Engineer: The target is a STAS/SEC14 domain-containing protein from Sphingomonas: MSIDAYSINVDPSRHLVDIAVRGLWTVETVSRYRTDIAQVIGTLRAHGCAVGQHLTLLDITGFIVQVQEVTALLAGMAAEPEFATRCAAIVVEAPLLRMQARRVLPHYGVFAERGPALEWLLSDRPAAPE

The starting antibody Fv is: VH: QVQLVQSGAEVKKPGSSVKVSCKASGYTFTNRAIHWVRQAPGQGLEWMGWIALDDGDTQYNEKFKGRVTITADKSTSTAYMELSSLRSEDTAVYYCARQEKGILYWGQGTTVTVSS VL: DIQMTQSPSSLSASVGDRVTITCKASQNINIYLAWYQQKPGKAPKSLISSARYRQSGVPSRFSGSGSGTDFTLTISSLQPEDFATYFCQQYSSDPWTFGQGTKVEIK

The two are predicted to dock like this:
Amino acid sequence: MSIDAYSINVDPSRHLVDIAVRGLWTVETVSRYRTDIAQVIGTLRAHGCAVGQHLTLLDITGFIVQVQEVTALLAGMAAEPEFATRCAAIVVEAPLLRMQARRVLPHYGVFAERGPALEWLLSDRPAAPE
Amino acid sequence: QVQLVQSGAEVKKPGSSVKVSCKASGYTFTNRAIHWVRQAPGQGLEWMGWIALDDGDTQYNEKFKGRVTITADKSTSTAYMELSSLRSEDTAVYYCARQEKGILYWGQGTTVTVSS
Amino acid sequence: DIQMTQSPSSLSASVGDRVTITCKASQNINIYLAWYQQKPGKAPKSLISSARYRQSGVPSRFSGSGSGTDFTLTISSLQPEDFATYFCQQYSSDPWTFGQGTKVEIK
């Protein structure tokens, strides 16, 4: 079965996880997404990128309004230390949704387009942990 | 690279208003926010709110709702914080700060003294 | 609002001492915690973001750790220029809140 609910692309040389999400998700979609993200983080850790060192680009331009159960599961996932990111940029096309994202995700950079978001994420190199 | 330069110290009477400016020089980032934080003498830091320089979106700390207005002039890369109905407890150093990927770059601070 | 509680409120130490300052959040803030140093009459200076990422130009004797609700700033060998007040700050959710500060004084 071909699933186009999300794509996850990893650039290990930049410690970058590039996520695009689309459509209407189910609880099963969230479960699969969680597993795939955990595997990506594990792979990065195996190549010297510790938890919380990676950069995240999260493109939600293809996302439509999700049911409350799905949003609660995603919020719960985002709160777990396992899924921590050093820095995240969210791509949100509609101006009102960008204003809402700034309020909900004050630690994210909020952008209308992927280009500026990626440029922002890559503008400084992270300092190495001790 | 990014420099935040604030307007000079102010002495104000109770009941008046103050407007502090914060100019970003050397570089202006789109999709960046300017935060305002104050520190009363001998006290901790208190976040007041932010403004997004690209579209003027704002968020305020509920404690200041109704008394604080944060604005920006995108053409001059300058943010402003106006605090109205001043009281003696508003005596503080007012800082602007720019967040860059989890890091705050602070202005030099503006001392506002409210006294009769 | 997320309350940030620092321990201790103040401490006295000598040059060369190892100093540990803790910060507790009233709810889970993941890694979205920053540490600042402030000297009298000066603006705060950012030391660490994302709980453990030392900022450019910050000496390696400063380190941060923790996630969730419990965080620590460590100065491995205190230097004369490190006598200051240290603040933690959460940026997980609005309003952003700061710890009350820890004053590190010369013994």

Where does it sit?

Analyst: Its heavy chain (HC) meets the target's helical Met99, Arg102, Arg103 and Trp120. Its light chain (LC) covers loops around Gln53, Arg86 and His107. Binder residues carry HC or LC, unmarked residues are the target's, and numbering is sequential along each chain. All structures and outcomes here are computed, not measured.

Engineer: What does HC D57K + LC Y91S do to our starting template?

Analyst: It is predicted to bind worse. HC Asp57 forms salt bridges with Arg102 and Arg103, while LC Tyr91 rests against His107. The variant cannot be placed reliably. Lysine may repel the arginines, but either change could be responsible.

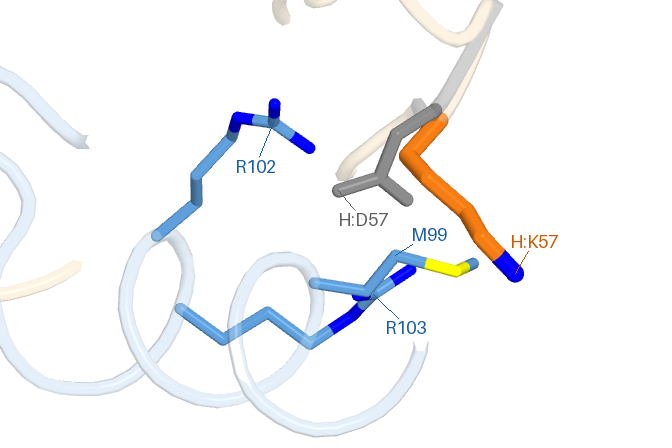
HC D57K overlaid on the earlier pose near Met99, Arg102 and Arg103, with the old side chain gray, the new orange and target residues blue. In every panel, a dashed line is a polar contact in that particular model; the text goes by what most predictions agree on, which may be fewer bonds.

Engineer: And HC E100D?

Analyst: It comes out ahead in the prediction and becomes the template. HC Glu100 only grazes Trp120, whereas aspartate hydrogen-bonds to it, perhaps because the shorter chain positions the carboxylate better. LC Asn30 also trades contact with Ala84 for a hydrogen bond to Ala79's backbone.

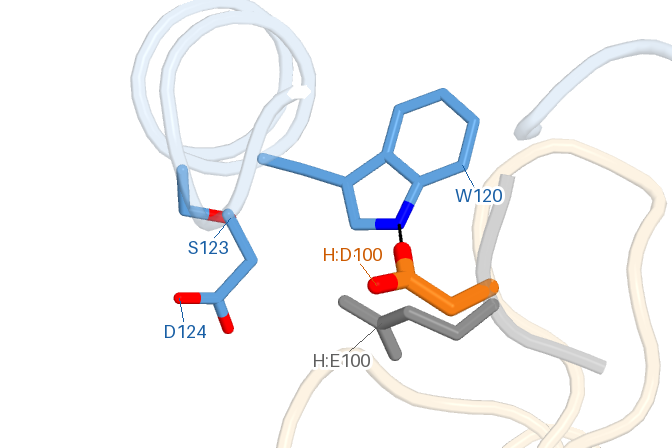
HC E100D beside Trp120, Ser123 and Asp124.

Engineer: What about HC D57W?

Analyst: The modelled interaction gets much weaker. No dependable pose emerges, but tryptophan cannot replace the salt bridges to Arg102 and Arg103, and its bulk may fit badly.

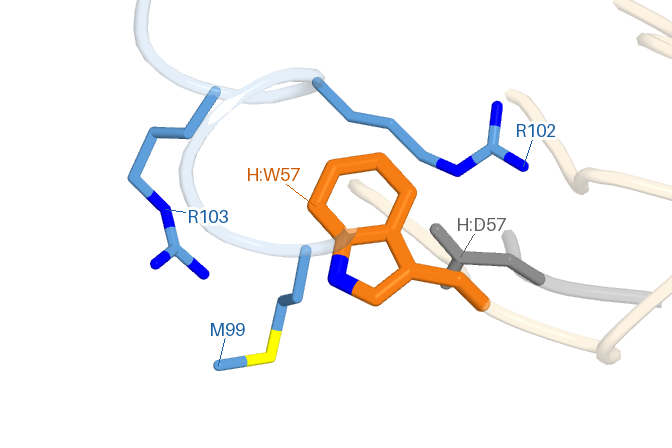
HC D57W beside Met99, Arg102 and Arg103.

Engineer: How does LC Y53W + LC D94Q fare?

Analyst: It is predicted to be harmless, without gain, so the template stays. LC Trp53 still touches Gln53 but loses tyrosine's hydrogen bonds to the backbone of Val51, Gly52 and Gln53. LC Gln94 lies against Pro106, which aspartate hardly reaches. These effects may cancel.

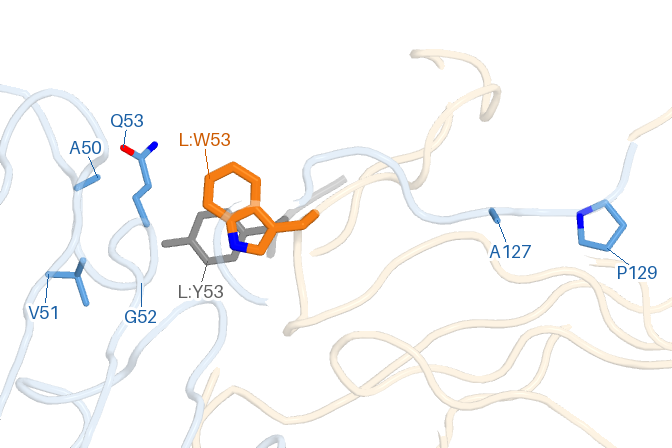
LC Y53W near Val51, Gly52, Gln53 and Pro129.

Engineer: What happens with HC D57Y?

Analyst: It is a far poorer predicted binder, with no trustworthy placement. As with tryptophan, losing both salt bridges without compensation is a plausible cause.

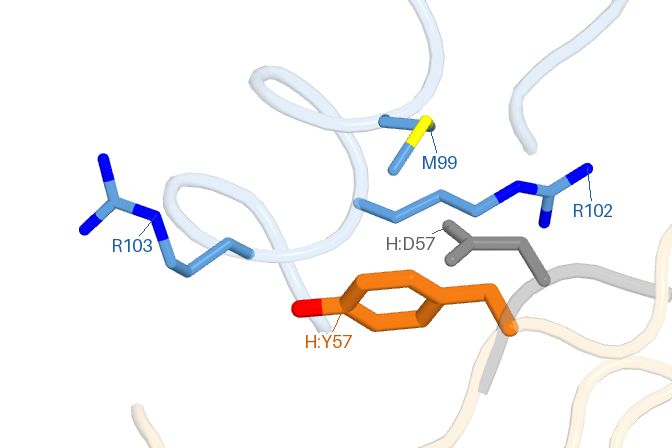
HC D57Y beside Met99, Arg102 and Arg103.

Engineer: And the round with HC R32Y + HC Q99R?

Analyst: The modelled interaction gets stronger, and both enter the template. HC Tyr32 lies against Trp120, which arginine only brushes, and hydrogen-bonds to Ser123. HC Arg99 donates hydrogen bonds to the backbone of Pro106 and His107, where the shorter glutamine scarcely makes contact. Elsewhere, hydrogen bonds to Glu119 appear, while those from HC Asp100 and LC Asn30 go. Neither change can be credited alone.

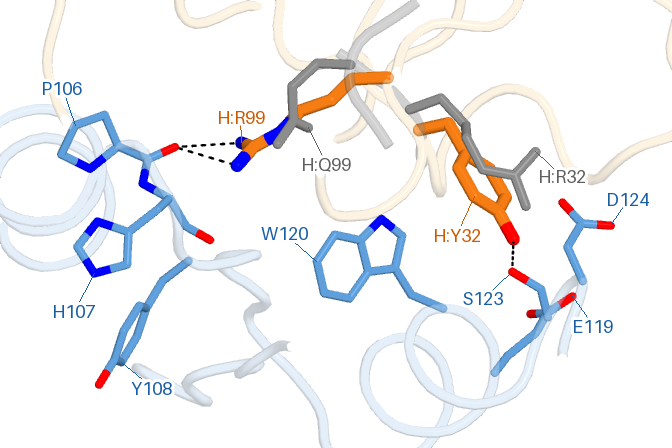
HC R32Y + HC Q99R with Pro106, His107, Trp120 and Ser123.

Engineer: What does HC D57F + LC D94W give?

Analyst: A better predicted binder, and the new template. HC Phe57 gives up the salt bridges but nestles against Met99, Arg102 and Arg103. Where LC Asp94 only skims Pro106, tryptophan covers Pro106 and Arg103 and hydrogen-bonds to the backbone of Arg102 and Arg103. Aromatic rings can pair well with arginine, yet the other rings at HC 57 fare badly alone. LC Trp94 may therefore compensate for the lost charge pairs, though no variant isolates it.

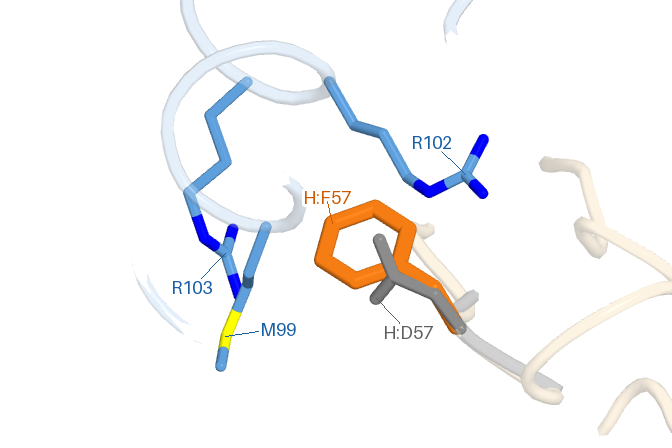
HC D57F beside Met99, Arg102 and Arg103.

Engineer: How about HC G102S + HC Y105E?

Analyst: The pair is predicted to be helpful and joins the template. Neither old residue holds a steady target contact. Now HC Ser102 hydrogen-bonds to Arg86's backbone, and HC Glu105 forms a salt bridge with Arg125. Either polar link could outweigh the hydrogen bond lost between HC Lys101 and Leu121.

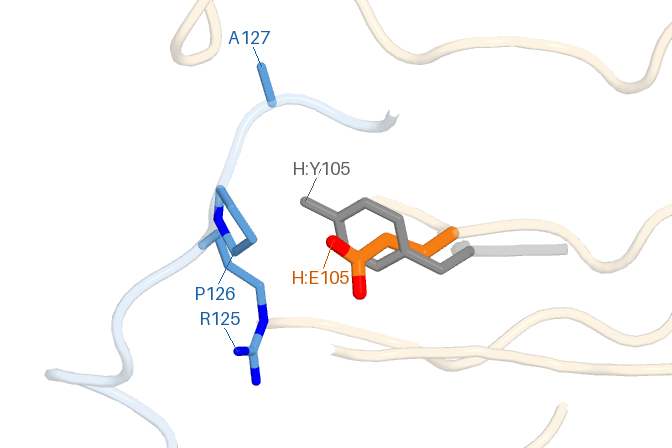
HC Y105E near Arg125, Pro126 and Ala127.

Engineer: And HC F57G + LC R52L?

Analyst: That comes out behind in the prediction. Glycine has no side chain to spread over Met99, Arg102 and Arg103, and only grazes Arg102. At LC 52, both residues hardly touch Gln53, so the missing ring is the likelier cause.

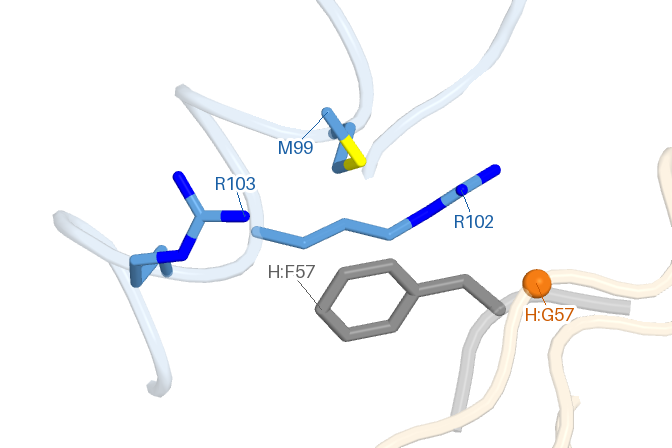
HC F57G beside Met99, Arg102 and Arg103.

Engineer: What does HC R98G do?

Analyst: It is predicted to be very harmful. Neither residue steadily touches the target, so direct contacts don't explain it. HC Asn31 loses Pro116, and HC Lys101 loses its hydrogen bond to Trp120's backbone, suggesting that HC Arg98 supports the binding loops.

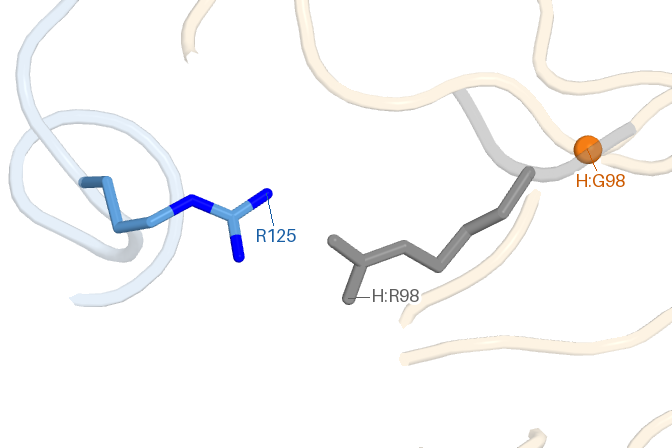
HC R98G with Arg125.

Engineer: What about HC D54Y + LC I31T?

Analyst: The modelled interaction gets weaker. HC Tyr54 exchanges a salt bridge with Arg102 for contact with Ala112. The smaller, more polar LC Thr31 loses isoleucine's fit against Gly52 and Ala84. Either loss could matter, despite a new hydrogen bond from HC Arg99 to Tyr108's backbone.

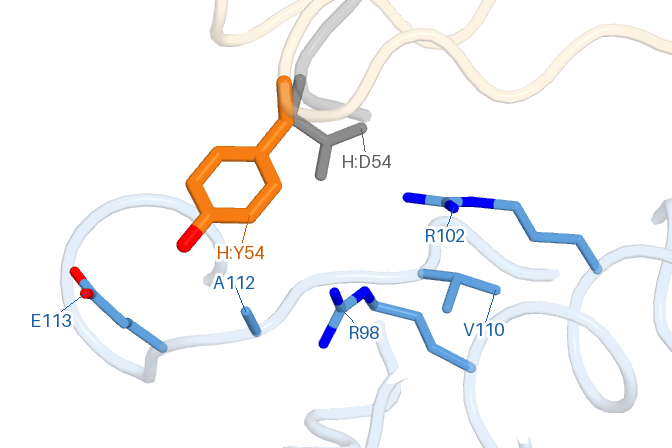
HC D54Y near the target's Arg98, Arg102 and Ala112.

Engineer: How does the round with HC F57E + LC W94D go?

Analyst: It comes out far behind in the prediction. HC Glu57 touches Met99 and pairs with Arg102, but lacks phenylalanine's contact with Arg103. LC Asp94 loses tryptophan's packing and backbone hydrogen bonds, and LC Trp96 leaves Pro106. Restoring a salt bridge apparently cannot replace this aromatic patch.

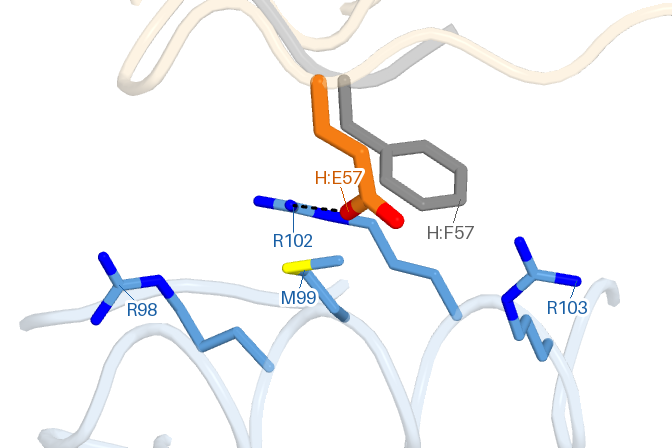
HC F57E near Met99, Arg102 and Arg103.

Engineer: And HC R98W + LC Y53L?

Analyst: It is predicted to bind much worse. LC Leu53 touches Gln53 and Arg86 but lacks the hydrogen bond that tyrosine now makes to Arg86. HC Trp98 has no steady target contact, and the same neighboring contacts vanish as with glycine. Bulk may be no substitute for arginine there, though the two changes aren't separated.

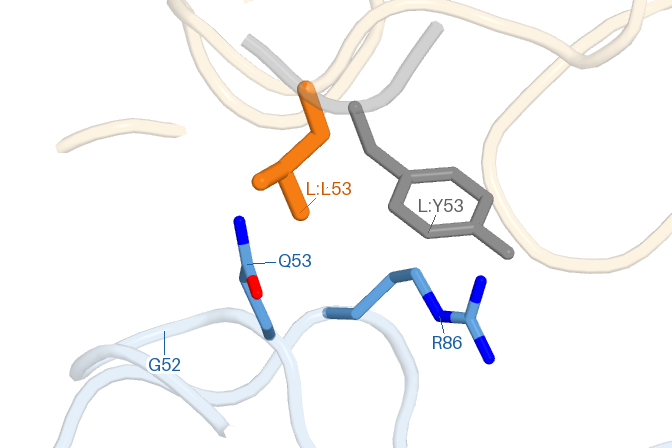
LC Y53L beside Gly52, Gln53 and Arg86.

Engineer: What happens with HC D55T + LC R52V?

Analyst: The modelled interaction gets far weaker, and the pose is uncertain. In the template, HC Asp55 bridges the target's Arg98 and Arg102, while LC Arg52 only brushes Gln53. Losing the negative charge is the likelier cause, though valine may contribute.

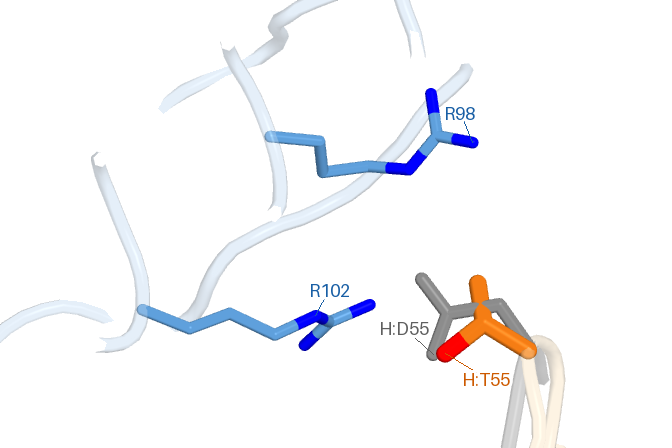
HC D55T overlaid on the earlier pose beside the target's Arg98 and Arg102.

Engineer: How about LC R52S?

Analyst: It comes out about level in the prediction, so the template stays. Serine, like arginine, scarcely reaches Gln53, suggesting that this side chain contributes little. Elsewhere, HC Lys101 gains a salt bridge with Asp124, and LC Ser50 loses its packing against Arg86.

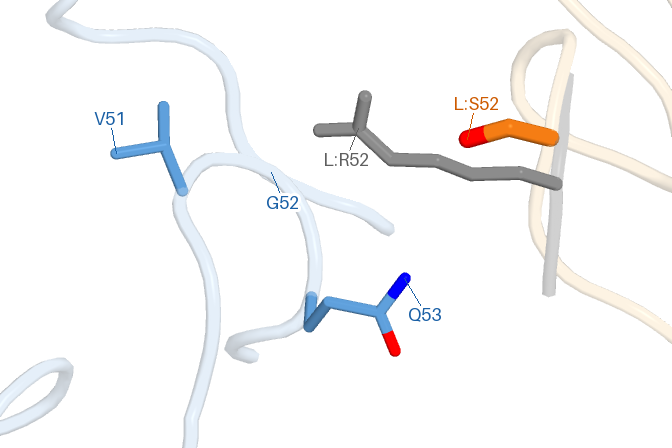
LC R52S near Val51, Gly52 and Gln53.

Engineer: Which design is best overall?

Analyst: The template carrying HC R32Y + HC D57F + HC Q99R + HC E100D + HC G102S + HC Y105E + LC D94W. It is predicted to bind far better than the start, with a confidently modelled interface.

Its sequence is: VH: QVQLVQSGAEVKKPGSSVKVSCKASGYTFTNYAIHWVRQAPGQGLEWMGWIALDDGFTQYNEKFKGRVTITADKSTSTAYMELSSLRSEDTAVYYCARRDKSILEWGQGTTVTVSS VL: DIQMTQSPSSLSASVGDRVTITCKASQNINIYLAWYQQKPGKAPKSLISSARYRQSGVPSRFSGSGSGTDFTLTISSLQPEDFATYFCQQYSSWPWTFGQGTKVEIK

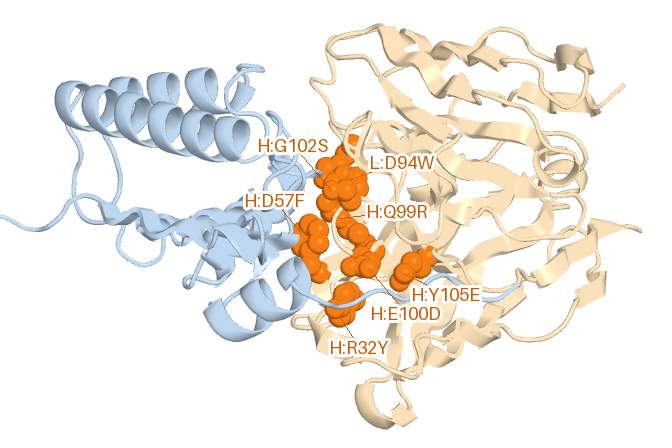
The final complex, with the target pale blue, the binder pale orange and side chains that differ from the start as orange spheres.

Engineer: So what does this target want from a binder?

Analyst: The predictions favor acids facing its arginines: HC Asp54 and HC Asp55 at Arg102, with HC Asp100 and HC Glu105 at Arg125. They favor HC Phe57 and LC Trp94 together over Met99, Arg102, Arg103 and Pro106, and HC Tyr32 alongside HC Lys101 at Trp120. Hydrogen bonds complete the site, from HC Arg99 to Pro106 and His107, and from HC Ser102 and LC Tyr53 to Arg86. Much of this rests on paired changes, so individual shares are uncertain.

They also favor keeping HC Arg98 despite its lack of steady contact, whereas LC 52 tolerates serine. They disfavor putting tryptophan or tyrosine alone at HC 57, dismantling the aromatic pair, and the combinations that remove an acid from HC 54 or HC 55.